# Tuning a minibinder against TmoT, substitution by substitution

The target is TmoT, a response regulator from Pseudomonas: MFNSAIISVVDDDELILISLDSLLRSYGYTVNTYNSAYAFLESSGPEQTDCLISDIQMPGMCGVQMYEALAARNAHIPTLFITGMPGLPPQFSPRVRKPEGYFSKPFNTDALLACIERALKRRA

The starting design is a 64-residue minibinder: MIRLLDEDDLTIEYDPDTDEVYFYLTDDDGRERLVFVMSDAIYEIPKDFLIDRLRERLRERRAQ

Backbone model:
């Protein structure tokens, strides 16, 4: 076991959950996956998660709304966003911290892993 | 492109011009979706565990 950090992945796309779960576990992370923002918010994930990876466009509550809901609860989790749509990063309220990173799908694994390491150092 | 694996809804291809490894998962429509790209050096570290876990998870998904 090379890492004890808990990474949570939130995405309504099962293939993305399978891919990130498998990838991050192969690097020694503990991984929890959630198929909706509500599933994450209703779980113990906000209290346990060391780094959050979230899709932006999800049915019901989107990733930005989830991030702002976490901030309103004082759950300040280092967060990376992923998206299948080209374009500029979303605008966040000035009251919330900037996310650690923003990645398009399909994602570059080298860059994603480096961003996770930076996010985990910032938490410490 | 050189095909490294094509089993269990998982396809892995290597591009010798860029030294990059491409991972495709097959969706319910039978279409291959590129999910991530990694350098060969990054691939070599996790490859056996990553491949085994991806194949297991994709087999479980298919069985549902």

The site on TmoT includes a helical face running from Glu14 to Tyr27, the nearby Asp13, and a stretch from Pro106 to Asp110 where a loop enters another helix. The binder lays its helix against the first and pairs its fourth strand with the last.

All structures and binding effects here are computed, and none has been tested by experiment. Each trial alters the binder and is compared with the baseline, the best design up to that point.

## Trial 1: p.Leu34Phe and p.Arg53Met

Q: What happens when the strand gets p.Leu34Phe and the helix gets p.Arg53Met?

A: The pair is much less likely to bind, by the model. In the baseline, Leu34 rests on target Pro106, while Arg53 forms a salt bridge with target Asp21. The variant cannot be placed reliably, so its contacts are unknown, and neither substitution can be blamed alone.

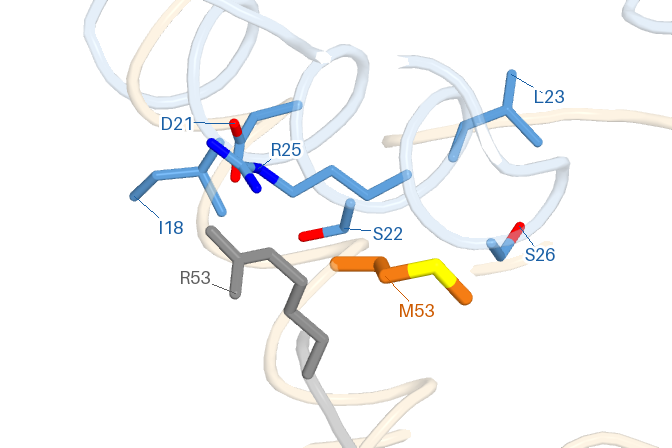
p.Arg53Met laid onto the baseline pose near target Asp21, Ser22 and Arg25, with the old side chain gray, the new one orange and target residues blue. Throughout, dashed lines are the polar contacts of just the one model drawn; only those that persist from model to model count as bonds in the text.

## Trial 2: p.Met38Asp

Q: How does an acid fare on the fourth strand, with p.Met38Asp?

A: Predicted affinity is far lower, and no dependable pose emerges. Binder Met38 normally lies against target Thr109. Aspartate probably gives up that nonpolar contact while bringing a negative charge near target Asp110.

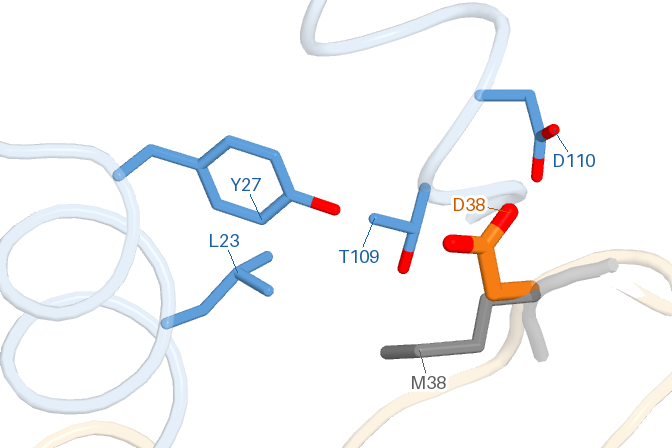
p.Met38Asp laid onto the baseline pose near target Thr109 and Asp110.

## Trial 3: p.Phe36Tyr and p.Met38Arg

Q: What do p.Phe36Tyr and p.Met38Arg do together?

A: They are expected to reduce affinity sharply. Binder Phe36 sits among target Ser19, Leu23 and Phe107, with Met38 alongside on target Thr109. Both replacements add polarity to a largely nonpolar patch, a possible cause, but the model finds no convincing complex to inspect.

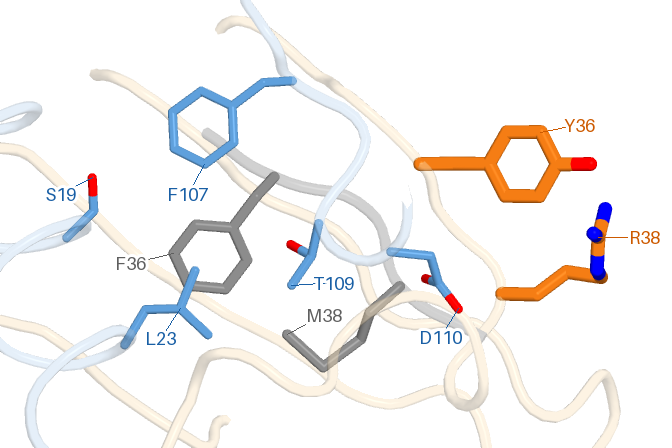
p.Phe36Tyr and p.Met38Arg laid onto the baseline pose near target Leu23, Phe107 and Thr109.

## Trial 4: p.Arg33Gln

Q: What follows when p.Arg33Gln takes a charge off the strand?

A: The modelled interaction gets much weaker, leaving the binder's placement uncertain. Arg33 makes a salt bridge with target Asp13 and leans on target Leu15. Glutamine is shorter and neutral, so the missing charge pair is a likely explanation.

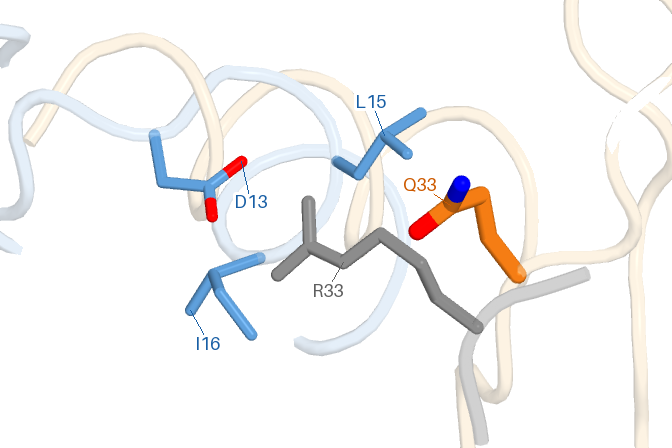
p.Arg33Gln laid onto the baseline pose near target Asp13 and Leu15.

## Trial 5: p.Pro46Phe

Q: How does p.Pro46Phe affect the binder's helix contacts?

A: It is predicted to boost binding and becomes the baseline. Proline touches target Ser26 and Tyr27, whereas phenylalanine settles against Tyr27, perhaps offering that ring a broader partner. Elsewhere, binder Ile42 loses its contacts with target Tyr27 and Asp110, and Arg53 gains a backbone hydrogen bond with target Ser22, so the effect may not be purely local.

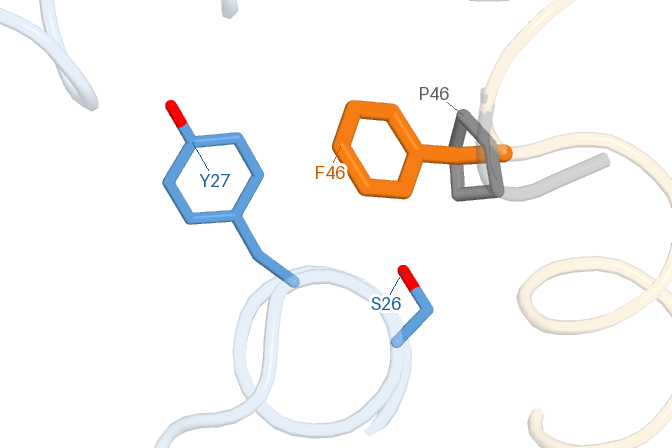
p.Pro46Phe beside target Ser26 and Tyr27.

## Trial 6: p.Asp27Pro and p.Phe36Met

Q: What comes of p.Asp27Pro in the third strand with p.Phe36Met in the fourth?

A: Predicted affinity is about the same, and the baseline stays. Binder Asp27 only grazes target Leu15, while proline rests against it. Met36 keeps phenylalanine's contacts with target Ser19 and Phe107 and also reaches Leu23 and Thr109. A flexible nonpolar chain seems acceptable here, at least in this pairing.

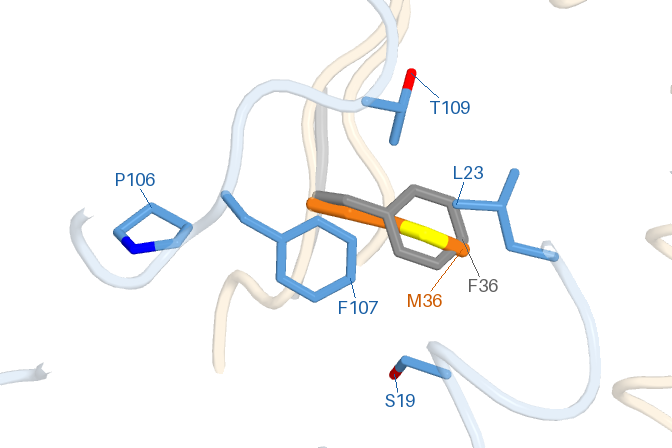
p.Phe36Met among target Ser19, Leu23, Phe107 and Thr109.

## Trial 7: p.Arg53Phe

Q: What does an aromatic ring do mid-helix, with p.Arg53Phe?

A: The modelled interaction is essentially unchanged, so the substitution is not kept. In this baseline, Arg53 touches target Ser22 and Arg25, placing like charges close together. Phenylalanine keeps those contacts, removes the repulsion and adds target Ser26, with no net predicted benefit.

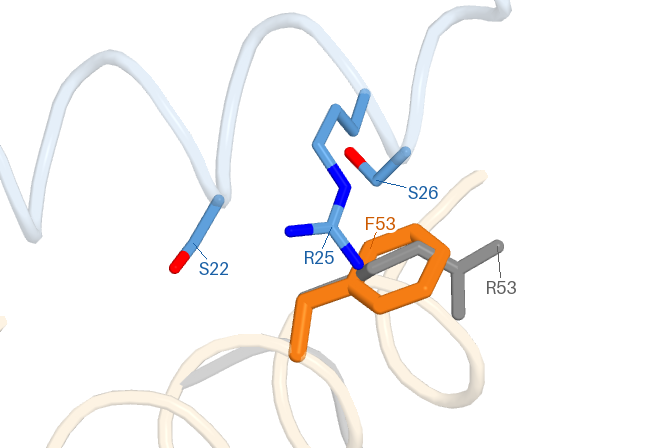
p.Arg53Phe beside target Ser22, Arg25 and Ser26.

## Trial 8: p.Ser39Arg

Q: How does a long, basic side chain fare at the strand's end, with p.Ser39Arg?

A: It is predicted to diminish binding greatly. Binder Ser39 hydrogen-bonds to target Asp110 through both side chain and backbone. Arginine might look like a natural partner for an acid, yet it hardly reaches Asp110, and binder Val37 also loses a hydrogen bond to target Thr109. Close polar fit appears to matter more here than opposite charge.

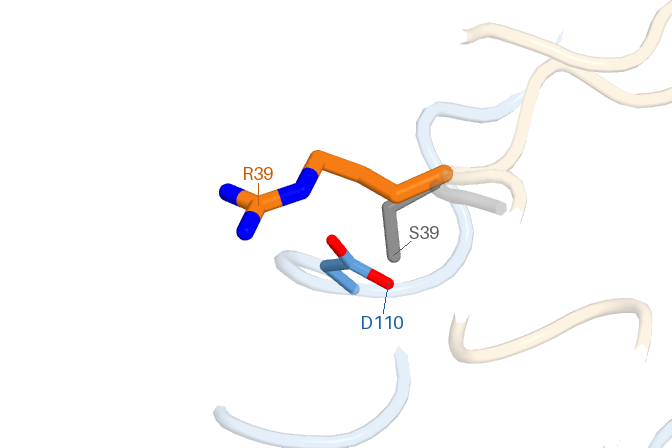
p.Ser39Arg beside target Asp110.

## Trial 9: p.Phe49Tyr and p.Arg57Asp

Q: What is the effect of two helix substitutions, p.Phe49Tyr and p.Arg57Asp?

A: Predicted affinity is much lower. Tyr49 touches target Ser26 just as phenylalanine does. Arg57, however, covers target Ile18 and forms a salt bridge with Asp21, whereas Asp57 loses both and sets its negative charge near Asp21, despite a new hydrogen bond to target Ser22. The charge reversal is the likelier culprit, though it is not tested alone.

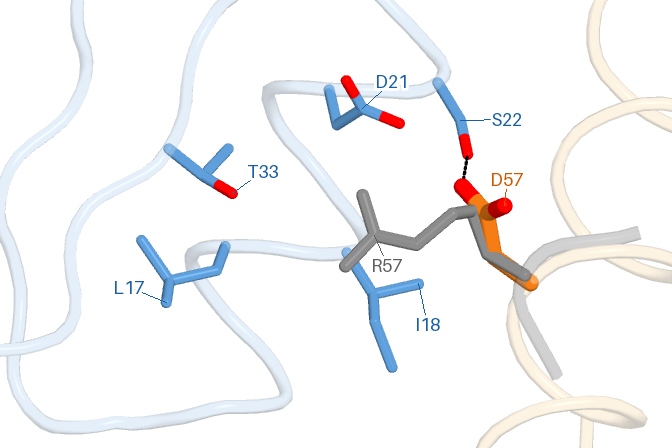
p.Arg57Asp near target Ile18, Asp21 and Ser22.

## Trial 10: p.Phe36Tyr

Q: What does p.Phe36Tyr do by itself?

A: The design becomes far less likely to bind, by the model, and has no trustworthy pose. Binder Phe36 nestles against target Ser19 and Phe107. Tyrosine adds only a hydroxyl, which may be hard to accommodate with this baseline's surrounding residues.

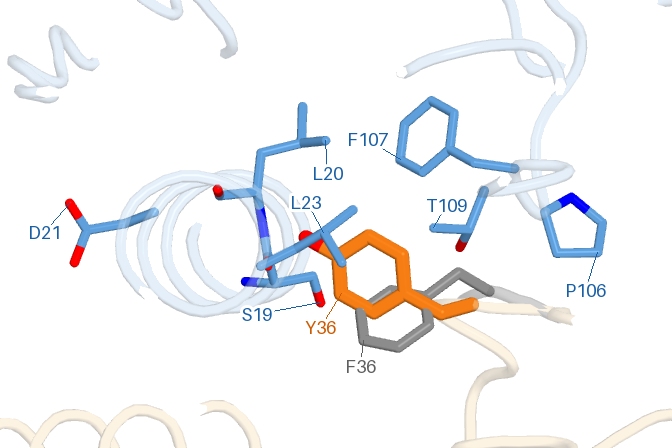
p.Phe36Tyr laid onto the baseline pose near target Ser19, Leu23 and Phe107.

## Trial 11: p.Arg61Gln

Q: How does p.Arg61Gln play out near the binder's C-terminus?

A: It is expected to reduce affinity. Arg61 lies across target Glu14 and Ile18, but glutamine keeps only Ile18, and binder Leu58 slips away from that residue. Arginine's length and positive charge probably suit this acidic end of the target helix better.

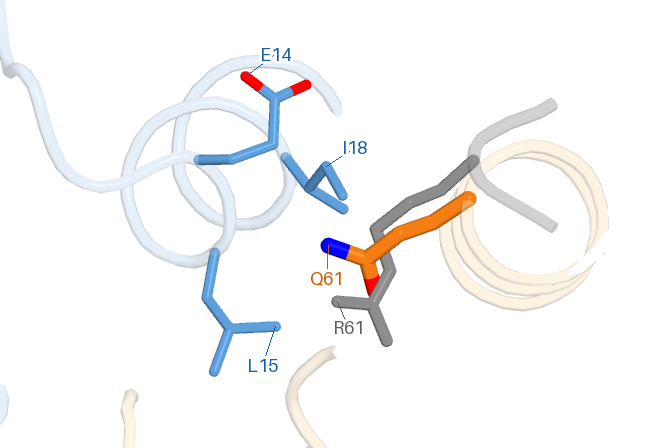
p.Arg61Gln near target Glu14, Leu15 and Ile18.

## Trial 12: p.Leu34Ala

Q: What happens when p.Leu34Ala trims a strand side chain?

A: Predicted affinity holds roughly steady, and the baseline is retained. Alanine still touches target Pro106, as leucine does, and binder Phe36 picks up target Leu23. Leucine's extra bulk appears dispensable.

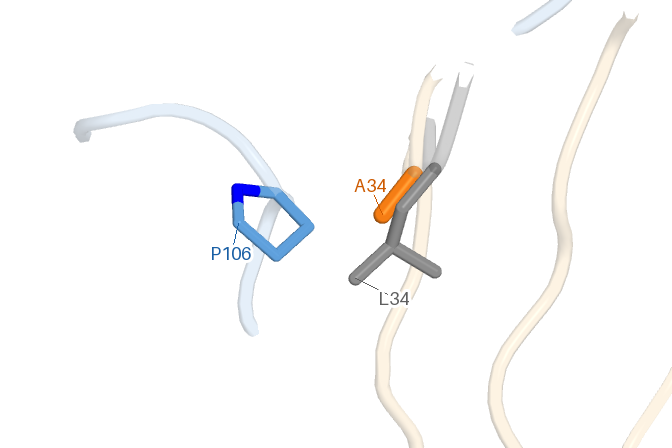
p.Leu34Ala beside target Pro106.

## Trial 13: p.Arg53Ala

Q: And what about trimming a helix side chain, with p.Arg53Ala?

A: The model sees little difference in binding, so the baseline stands. Alanine keeps the contact and backbone hydrogen bond with target Ser22 but no longer meets Arg25. Since phenylalanine is also tolerated, this position seems undemanding. That casts suspicion on p.Leu34Phe in trial 1, without proving it responsible.

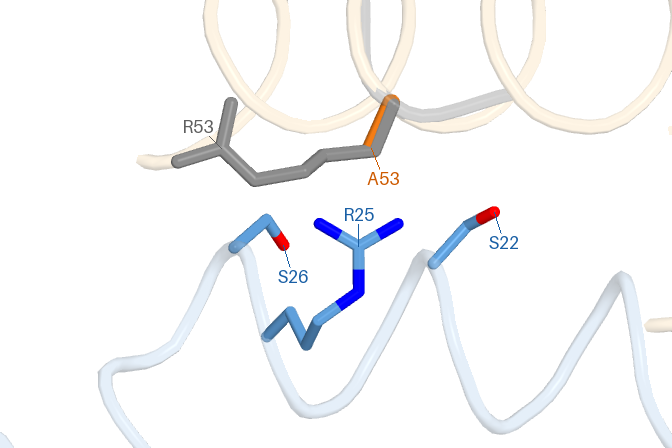
p.Arg53Ala near target Ser22, Arg25 and Ser26.

## Trial 14: p.Arg33Asn

Q: How does a shorter amide do, with p.Arg33Asn?

A: The modelled interaction gets far weaker. Asparagine preserves arginine's contact with target Leu15 but loses the salt bridge to Asp13, and some contacts along the binder's helix fall away. Both neutral amides tried here fare badly, which points to the charge pair as an anchor.

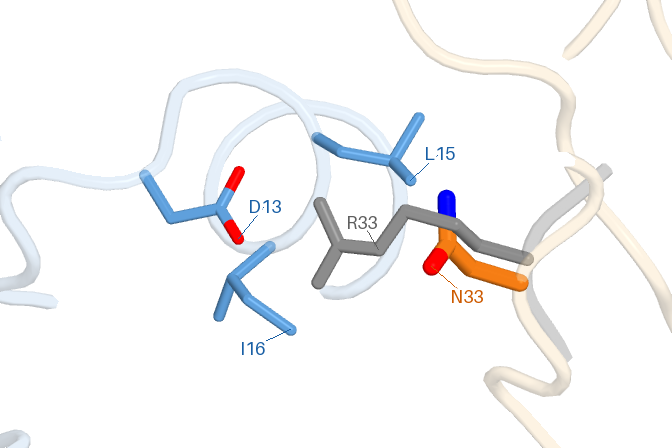
p.Arg33Asn near target Asp13 and Leu15.

## Trial 15: p.Phe36Glu

Q: What results from exchanging a ring for an acid, with p.Phe36Glu?

A: A large drop in affinity is predicted, and the model cannot settle on a complex. Glutamate would put a carboxylate where phenylalanine meets target Ser19 and Phe107. Burying a charge there without a partner is probably costly.

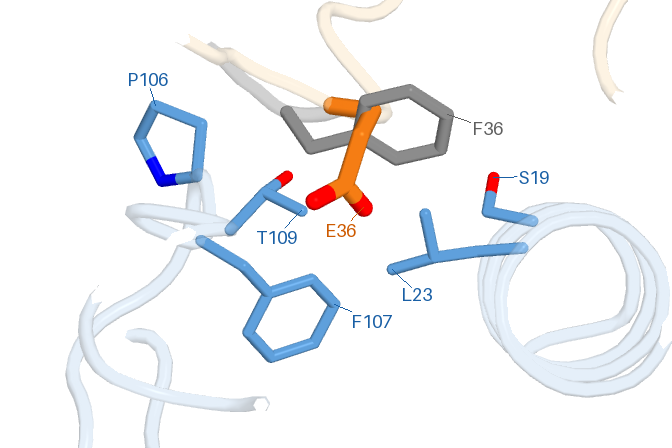
p.Phe36Glu laid onto the baseline pose near target Ser19, Leu23 and Phe107.

## Trial 16: p.Val37Thr

Q: What does swapping a methyl for a hydroxyl do, with p.Val37Thr?

A: Predicted affinity is higher, and this design becomes the baseline. Binder Val37 pairs its backbone with target Phe107 and Thr109. Threonine keeps those hydrogen bonds and adds one to target Asn108. Its branched shape suits a strand much as valine's does, so the new bond plausibly explains the gain, even as binder Val35 and Phe49 lose contact with target Ser19 and Ser26, respectively.

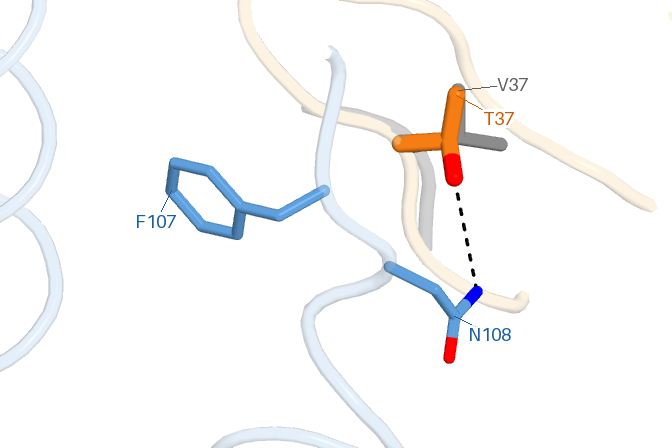
p.Val37Thr beside target Phe107 and Asn108.

## Trial 17: p.Val35Leu and p.Phe46His

Q: How do p.Val35Leu on the strand and p.Phe46His on the helix combine?

A: Together they are expected to enhance affinity, and both carry forward. Leu35 keeps valine's backbone bond with target Phe107 and extends to the nonpolar Leu15 and Ile16. His46 stays against target Ser26 and Tyr27, as phenylalanine does, while adding hydrogen bonds to the side chain and backbone of Ser26. Binder Arg53 also regains its salt bridge with target Asp21. Either substitution, or both, could account for the gain.

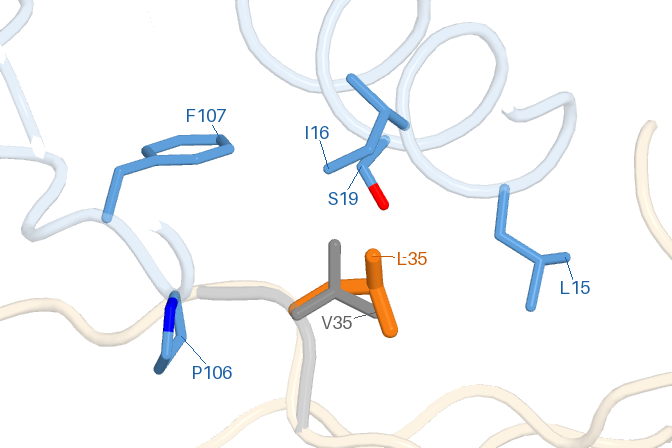
p.Val35Leu near target Leu15, Ile16 and Phe107.

## Trial 18: p.Leu35Met and p.Phe36Tyr

Q: What happens when p.Leu35Met accompanies p.Phe36Tyr?

A: Predicted affinity stays about level, and the baseline remains. Met35 adds target Ser19 to leucine's side-chain contacts but loses the backbone bond with Phe107. Tyr36 keeps phenylalanine's contacts, reaches target Leu23 and Thr109, and hydrogen-bonds to the backbone of Ser19. Binder Thr37 loses its bond to target Asn108.

Tyrosine's heavy predicted cost in trial 10 therefore depends on context. Positions 35, 37 and 46 all differ now, and which of them makes the difference is unresolved.

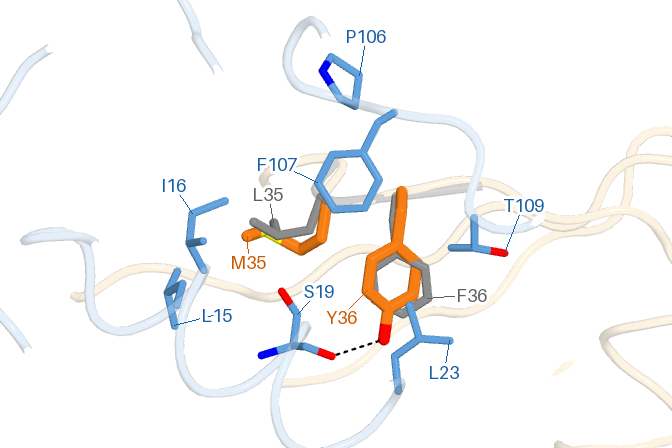
p.Leu35Met and p.Phe36Tyr near target Leu15, Ile16, Ser19 and Phe107.

## The final design

The best design comes from trial 17 and carries p.Val35Leu, p.Val37Thr and p.Pro46His relative to the start. Its predicted affinity is far higher than the starting design's, and its interface is modelled with confidence.

Its sequence is: MIRLLDEDDLTIEYDPDTDEVYFYLTDDDGRERLLFTMSDAIYEIHKDFLIDRLRERLRERRAQ

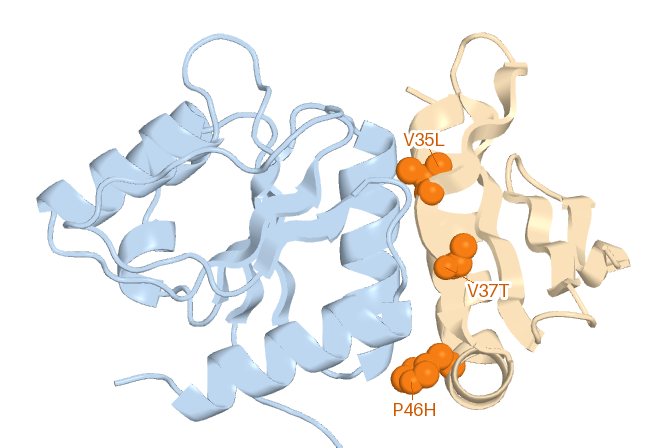
The whole final complex, with the target pale blue, the binder pale orange and side chains that differ from the start as orange spheres.

## What TmoT wants from a binder

The predictions favor a strand whose backbone pairs with target Phe107 and Thr109. Along it, they favor arginine at binder position 33 for target Asp13, threonine at 37 for Asn108, and a small hydrogen-bonding serine at 39 for Asp110. Between these, nonpolar side chains fit best: leucine at 35 against target Leu15 and Ile16, phenylalanine at 36 against Phe107, and methionine at 38 against Thr109.

On the binder's helix, the model prefers a ring at 46 beside target Tyr27, with histidine also able to bond to Ser26. Arginines at 57 and 61 complement target Asp21 and Glu14. Leu50 and Leu54 cover the target helix between these sites, though neither is varied. Binder position 34 tolerates alanine, and 53 accepts alanine or phenylalanine.

The predictions argue against acids at binder positions 36 and 38, and probably 57, against neutral amides at 33 and 61, and against arginine at 39. Tyrosine at 36 is a risk that depends on the rest of the design.